# Designing a minibinder for a DUF4440 domain-containing protein

The target is a DUF4440 domain-containing protein from Chromadorea.

Target sequence: MALFQEIKNRQGDFMRAFNEGDAKGAAEIYDPDGYFMPNGHSPVKGRSGIEAFFQKDMADGVSSAQIITEEVNGSGDWAFERGSYHLECGRGTESGAYLQVWKRINGVWLVHNDCFNVVQSPRKS

Starting minibinder: QSQIERNEDSPLPEETSLVELRIYEQQYERALELLRREGEWPEIQEALQEGLERARKRIRELE

Predicted starting complex, target first:
């Protein structure tokens, strides 16, 4: 399987878990020692903090996430992915861009860094 | 050989806005900084640096 498709499949695993309301499952695509780096927030290290961030998103009304893989480059057990995301919430759609560094550990691709930024905020009504 | 296609041109679309380029610059910088702190220099760092330099070049051309 080509690297692009391997990474895209892992984003599929993320979307499935997140869209089912499973914050713990969504956090499990991250390296246990990985960094989650939301725009405007201090970096969060580790799955517990990442899970808590997703739980807060869900509690704040985020109902689904769409992740679109756009660029993947890799060498050995490392890759980076550039892509876009769309979050559906009660006020509309938040859209953004991300750059993620992936690490393959014991044959499994996990997100090691996740940098993301909002490009378009939901409309206020 | 099912490797990711690479070429000399930036993978960034030509219509990428200055706002988006600033976002990409920041994202590449943060990723590189984290990897540097870990004391690891995997081959991916070279690819990330190339991405950063391409974003910076595009920003200079628009400023």
């Amino acid at each position: 399987m080509a690297l692009f498709q391997e990474i895209k499949n892992r984003q599929g695993d993320f979307m499935r878990a997140f869209n089912e309301g499973d914050a713990k499952g969504a956090a499990e695509i991250y390296d246990p020692d990985g960094y989650f780096m939301p725009n405007g927030h201090s970096p969060v290290k580790g799955r517990s903090g990442i899970e808590a961030f997703f739980q807060k998103d869900m509690a704040d009304g985020v109902s689904s996430a769409q992740i679109i893989t756009e660029e993947v480059n890799g060498s050995g057990d490392w890759a980076f992915e550039r892509g876009s995301y769309h979050l559906e919430c009660g006020r509309g759609t938040e859209s953004g861009a991300y750059l993620q560094v992936w690490k393959r550990i014991n044959g499994v691709w996990l997100v090691h860094n996740d940098c993301f930024n909002v490009v378009q905020s939901p409309r206020k009504s | 050989q099912s490797q990711i296609e690479r070429n000399e041109d930036s993978p960034l679309p030509e219509e990428t806005s200055l706002v988006e380029l600033r976002i990409y610059e920041q994202q590449y910088e943060r990723a590189l900084e984290l990897l540097r702190r870990e004391g690891e220099w995997p081959e991916i760092q070279e690819a990330l640096q190339e991405g950063l330099e391409r974003a910076r070049k595009r920003i200079r051309e628009l400023e």

All structures and binding effects here are computed, not measured, and may be mistaken.

## Trial 1: L12F+L34R

L12F+L34R is predicted to bind better than the starting design. At binder loop position 12, phenylalanine lies against target R82, as leucine does. In the binder's first helix, R34 keeps leucine's contacts with target Y35 and N113 and also reaches M37.

An aromatic ring can pair well with arginine's charged group, and a long side chain can span several neighbors, so either substitution could be responsible. Both are carried forward in the current lead.

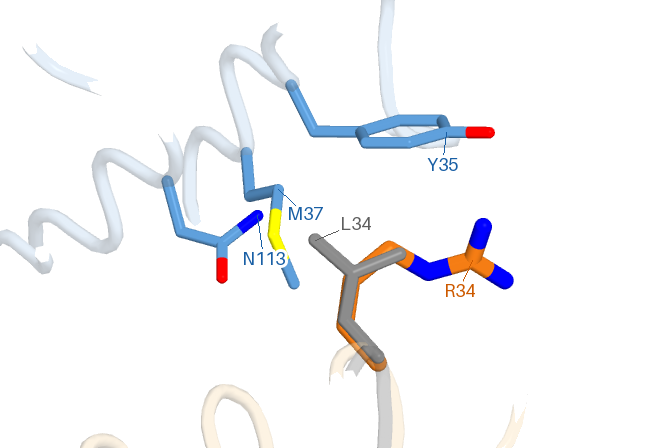
L34R, with the old side chain in gray, the new one in orange, and target Y35, M37 and N113 in blue. These views use one predicted model apiece and draw its polar contacts as dashes; some don't hold up in repeat predictions, and the text doesn't count them.

## Trial 2: E38N

E38N brings a large predicted loss. In the current lead, E38 of the first helix rests against target H112 and hydrogen-bonds to it. Asparagine is shorter and uncharged, so it may be unable to maintain that pairing. The variant cannot be placed reliably on the target, leaving its contacts unknown, and E38 stays.

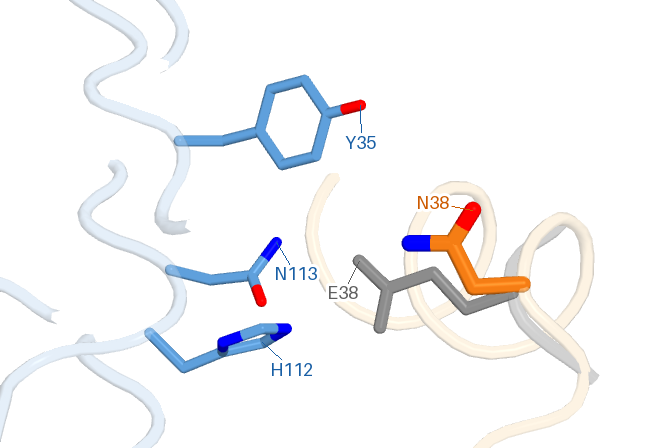
E38N beside target Y35, H112 and N113.

## Trial 3: Q27N+L48A

The calculation strongly disfavors Q27N+L48A. Binder Q27 hydrogen-bonds to target N117 and the backbone of A97 while lying against Y98, L99 and C115. Binder L48, in the second helix, meets target F80 and V101.

Both substitutions shorten a side chain, which could put polar partners out of reach at 27 and leave a hydrophobic gap at 48. The variant has no dependable modelled arrangement, the two effects cannot be separated, and neither substitution is kept.

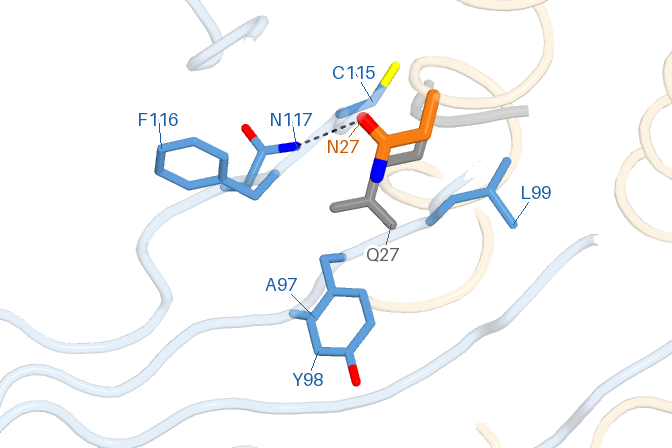
Q27N among target A97, Y98, L99, C115 and N117.

## Trial 4: R6Y+R34V

R6Y+R34V is predicted to bind much worse. Binder R6 has no consistent partner in the current lead, whereas tyrosine reaches target F4. Valine at 34 still touches target Y35 and M37 but loses N113, and binder L48 separates from target V101.

Reduced reach at 34 is a plausible cause, although the tyrosine could contribute. An added contact does not guarantee a predicted gain, and the pair is dropped.

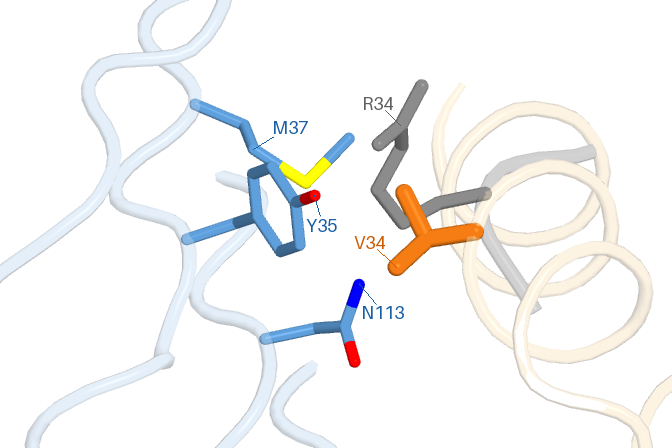
R34V with target Y35, M37 and N113.

## Trial 5: E38H

With E38H, the predicted loss is large. The substitution replaces the carboxylate that bonds to target H112 with a bulkier, mostly neutral ring, and no trustworthy bound structure emerges. Histidine and asparagine can both form hydrogen bonds, so that ability alone seems insufficient here. Glutamate's reach, charge or both probably matter, and the current lead retains it.

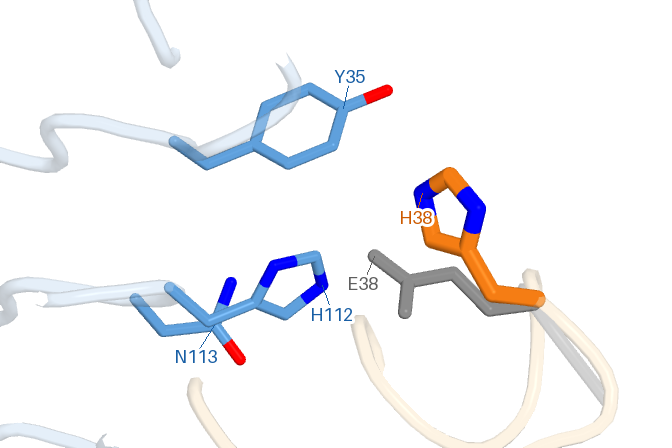
E38H laid onto the earlier design's pose, near target Y35, H112 and N113.

## Trial 6: R34V+E38D

R34V+E38D is strongly disfavored by the calculation. Binder V34 again retains target Y35 and M37 without N113. Binder D38 loses both the hydrogen bond and the packing with target H112, and only grazes Y35.

Aspartate has glutamate's charge but one less methylene, which suggests that reaching the histidine takes length. This trial cannot divide the loss between the substitutions, and both are discarded.

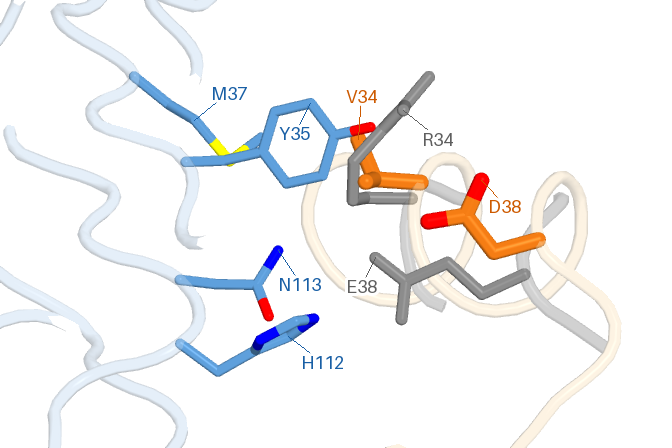
R34V+E38D with target Y35, M37, H112 and N113.

## Trial 7: R34I

On its own, R34I is predicted to bind far worse. Isoleucine keeps target N113 but gives up Y35 and M37. The change also spreads along the helix: binder Q26 loses hydrogen bonds to target N39 and N117, and binder R30 loses one to the backbone of target M37. A new bond from binder Y28 to target E71 and a contact between binder R30 and target C115 do not compensate.

Isoleucine and valine both branch next to the backbone, and neither covers all of arginine's partners. The site appears to prefer a longer, more flexible side chain, and R34 remains.

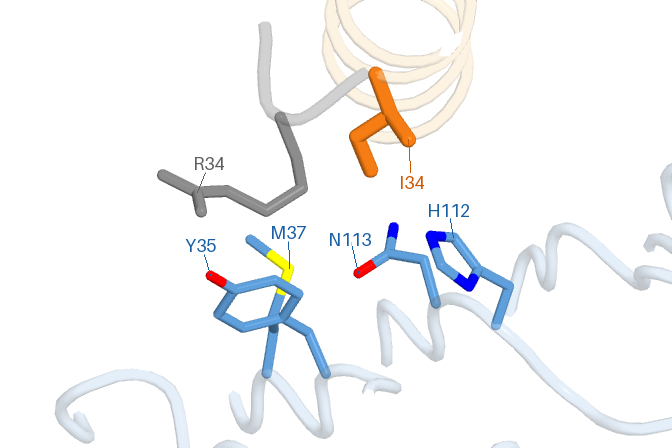
R34I near target Y35, M37, H112 and N113.

## Trial 8: A31I

A31I yields a predicted gain. Alanine, in the binder's first helix, only brushes target L99, V101, N113 and C115, while isoleucine packs against them. The larger hydrophobic side chain probably fills spare room over these target strands. A residue disfavored at 34 can thus be useful just one helical turn away.

Elsewhere, binder E20 meets target V119, and binder Y24 and Q27 gain hydrogen bonds to the target backbone at G83 and L99, respectively. Binder Q26 loses its bonds to target N39 and N117, so those appear dispensable. A31I joins the current lead.

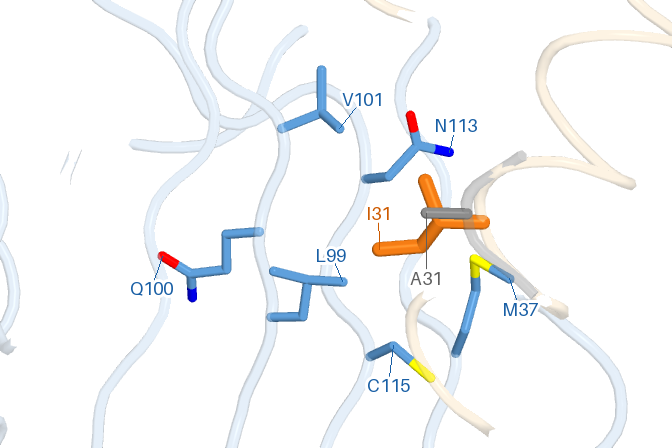
A31I facing target L99, V101, N113 and C115.

## Trial 9: P13D

P13D leaves predicted binding about the same. The binder's loop proline makes only glancing contact with target E70 and R82, and aspartate finds no lasting partner. One might expect an acid to pair with that arginine, but proximity does not ensure a salt bridge. There seems to be little to lose here either, and P13 stays.

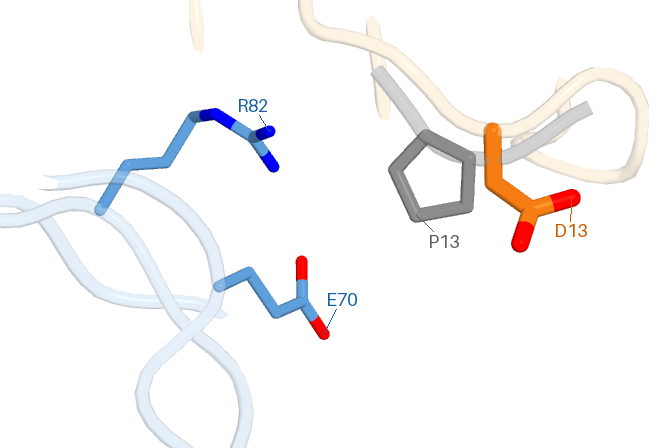
P13D with target E70 and R82.

## Trial 10: R6K

The calculation is essentially indifferent to R6K. Neither arginine nor lysine at this binder loop position holds a steady contact with the target. The substitution preserves a positive charge and a flexible chain where little appears to be required of them. The current lead is unchanged.

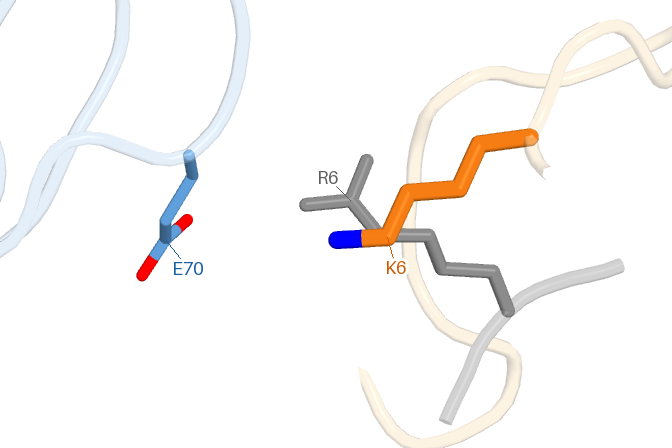
R6K and target E70, with the old binder laid onto the new pose.

## Trial 11: Y28A+R30V

Y28A+R30V produces a large predicted loss. In the current lead, Y28 covers target F80 and L99. Binder R30 lies against target M37 and C115 and hydrogen-bonds to the backbone of M37, P38 and H41.

Alanine removes the aromatic surface, and valine's side chain cannot donate hydrogen bonds. Either could be costly, but the variant has no reliable docked structure to examine. Both substitutions are set aside.

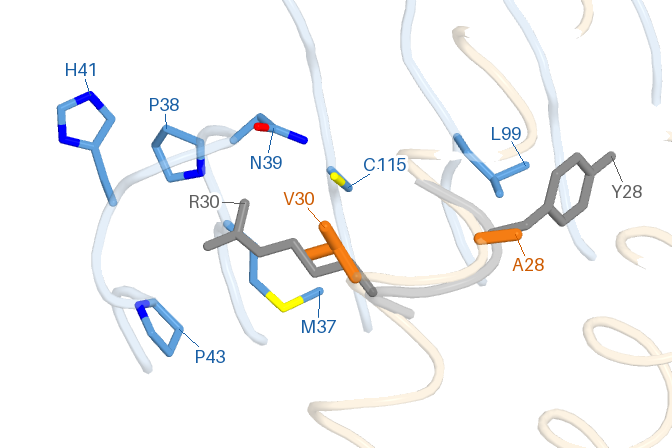
Y28A+R30V with target M37, P38, H41, L99 and C115.

## Trial 12: E43Q+L48P

E43Q+L48P is predicted to bind much worse. Binder position 43 merely trades a faint contact with target W78 for one with S75. Proline at 48 keeps target F80 but loses V101. Farther away, binder Y24 and Q27 lose their bonds to the target backbone at G83 and L99, and Q27 shifts its packing from target Y98 to N117.

Proline lacks the backbone hydrogen that a helix needs, so distortion of the second helix is a reasonable, though untested, explanation. Neither substitution is carried forward.

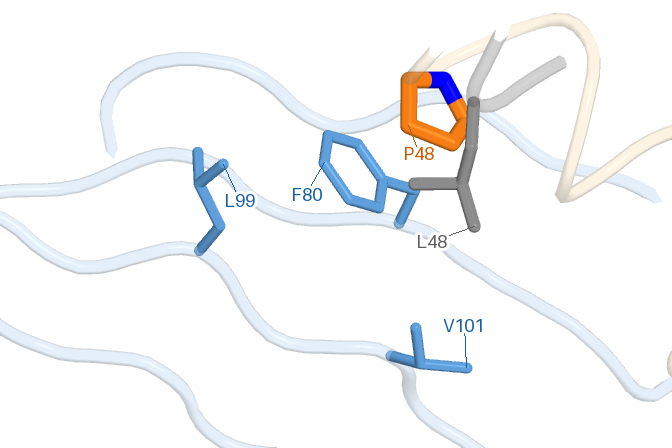
L48P beside target F80, L99 and V101.

## Trial 13: Y24F

The calculation heavily disfavors Y24F. The binder's ring still sits against target R82 and A97, but without its hydroxyl it loses the hydrogen bonds to R82 and the backbone of G83. Binder Q27 also loses its bond to the backbone of target L99, and binder L48 parts from target V101.

Because only the hydroxyl is removed, this is an unusually clean comparison. That group probably helps fix the first helix in position, and Y24 is retained.

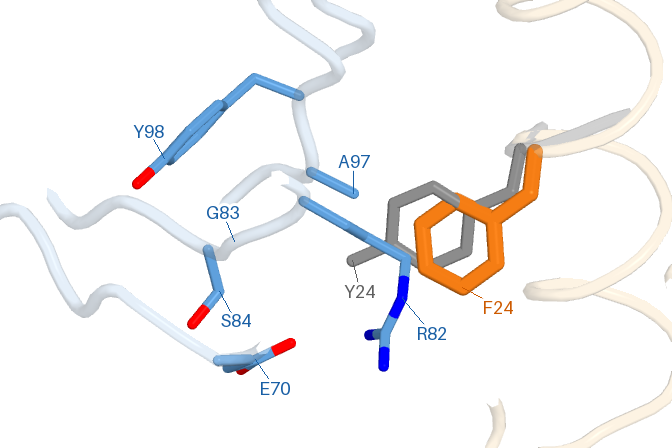
Y24F among target R82, G83, S84 and A97.

## Trial 14: E38D

E38D alone is predicted to bind worse. As in trial 6, aspartate gives up target H112 and just skims Y35. Together with the asparagine and histidine variants, this suggests that the pairing works best with an acid of sufficient length. The milder loss here may reflect the retained charge, although the current lead has changed since those trials. Glutamate stays.

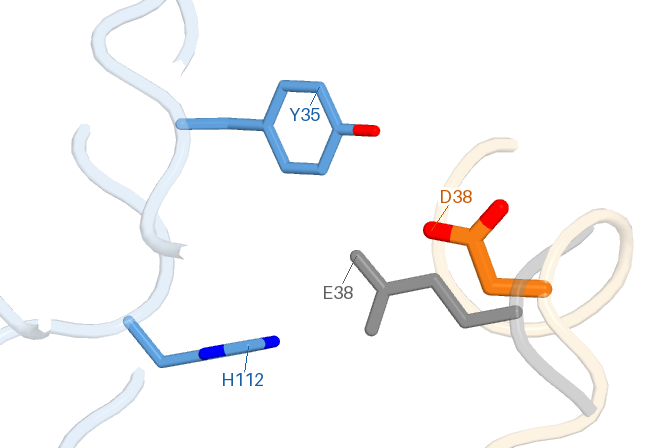
E38D with target Y35 and H112.

## Trial 15: I44V

A large predicted loss follows from I44V. In the binder's second helix, isoleucine contacts target W78 and A79, whereas valine contacts W78 and V101. Binder I31 additionally reaches target M37, and binder W41 reaches target H112.

Removing one carbon may loosen a close hydrophobic fit, but the contacts do not explain the size of the loss. The current lead keeps I44.

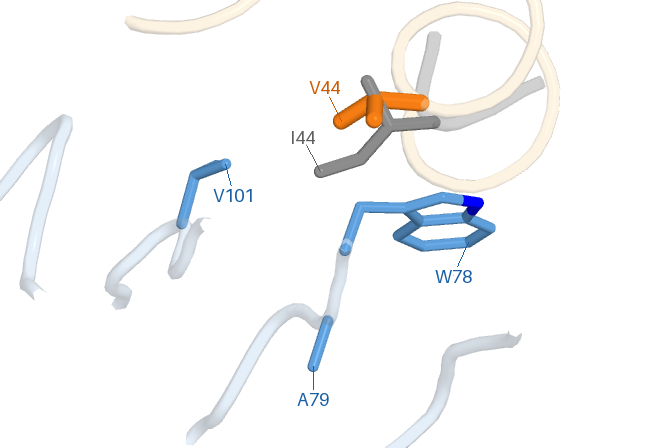
I44V next to target W78, A79 and V101.

## Trial 16: W41P

W41P is favored by the calculation. Tryptophan, in the loop between the binder's helices, has no stable target contact, while the smaller proline settles against target W78. Binder E40 gains a hydrogen bond to target H112 as binder E38 loses its own. Binder Y24 and Y28 add contacts with target G83 and R82, respectively, while binder R30 loses target C115 and binder I31 loses target N113.

Proline restricts the backbone and may hold this loop in a shape that suits the target. Notice that the histidine still has a glutamate partner, supplied from another position. W41P enters the current lead.

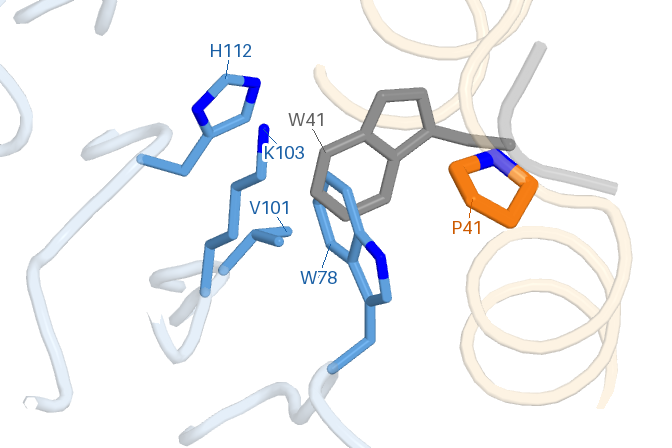
W41P near target W78, V101, K103 and H112.

## Trial 17: L35N+E43V

L35N+E43V makes no appreciable difference to predicted binding. Binder position 35 exchanges hydrophobic contact with target V101 for a hydrogen bond to N113. At 43, valine lies against target S75 and W78, where glutamate hardly reaches S75. Binder R30 and I44 pick up target C115 and F80, respectively, and binder L48 moves from target L99 to V101.

The substitutions may each be neutral, or their effects may cancel. Neither is adopted.

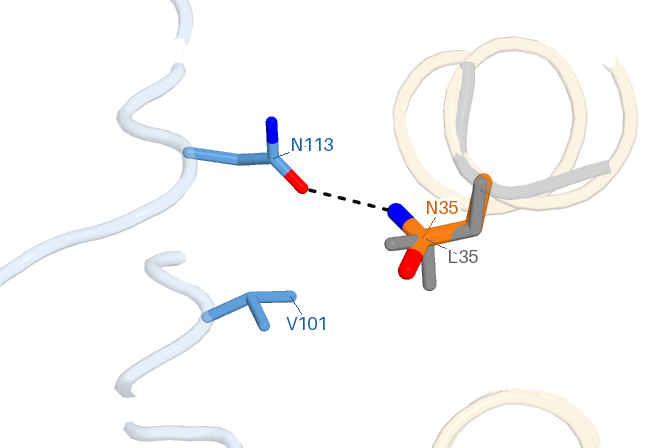
L35N with target V101 and N113.

## Trial 18: Y28L

Y28L is disfavored by the calculation. The binder's tyrosine spans target F80, R82 and L99, but leucine reaches only L99. Binder Y24 loses its bond to the backbone of target G83, and binder P13 and E20 lose target E70 and V119, respectively.

New interactions, including a bond from binder R30 to the backbone of target P38, do not offset this. A broad ring seems to cover this surface better than a smaller aliphatic group, and Y28 stays.

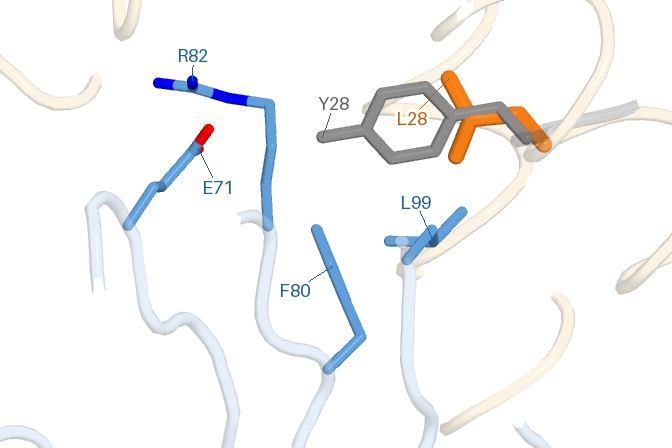
Y28L facing target E71, F80, R82 and L99.

## Trial 19: L48M

L48M is predicted to bind about as well as the current lead. Methionine preserves the contacts with target F80 and L99 and adds V101. Binder R30 and I31 regain target C115 and N113, respectively, while binder Y28 loses target R82. Both leucine and methionine are sizable, hydrophobic and comfortable in a helix, which probably explains the tolerance. Leucine is kept.

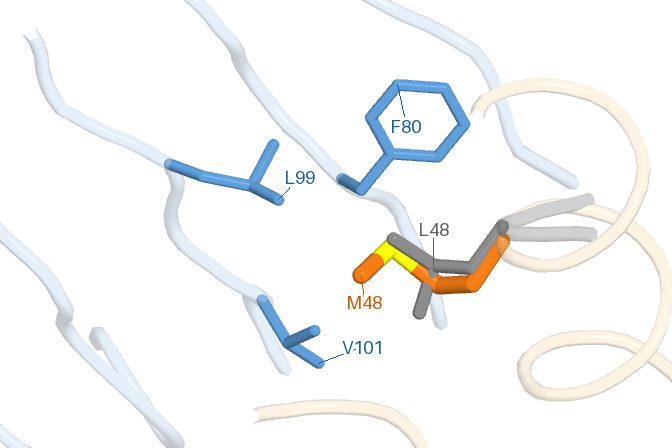
L48M beside target F80, L99 and V101.

## The final design: L12F+A31I+L34R+W41P

The best design overall comes from trial 16 and is predicted to bind far better than the start.

Final sequence: QSQIERNEDSPFPEETSLVELRIYEQQYERILERLRREGEPPEIQEALQEGLERARKRIRELE

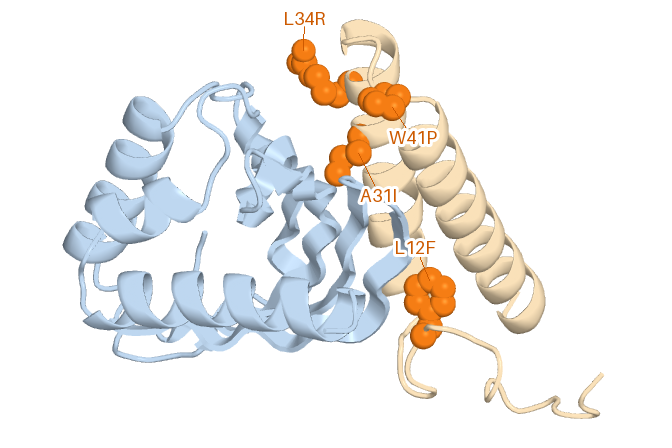
The final complex, with the target in pale blue, the binder in pale orange and the side chains changed by L12F+A31I+L34R+W41P as orange spheres.

## What this target wants from a binder

The predictions favor close hydrophobic coverage of the target's strands. On the binder, that means isoleucine at 31 over target L99 and C115, tyrosine at 28 across target F80, R82 and L99, and isoleucine at 44 against target W78 and A79. Either leucine or methionine serves at binder position 48.

Around this patch, they favor polar groups with enough reach. Binder Y24 bonds to target R82 and G83, binder Q27 to target A97 and N117, and binder R30 to the backbone of target M37, though only Y24 is tested alone. Target H112 appears to prefer a glutamate, from binder position 38 or, with proline at 41, from 40. That loop proline is itself favored, as is the combination of binder F12 and R34.

The calculation disfavors removing the hydroxyl at binder position 24, shrinking 28 or 44, placing isoleucine at 34, or replacing E38 while it partners the target's histidine. Valine at 34 and alanine or proline at 48 are also suspect, though seen only in pairs. Binder positions 6, 13, 35 and 43 show some tolerance for change, without a predicted gain.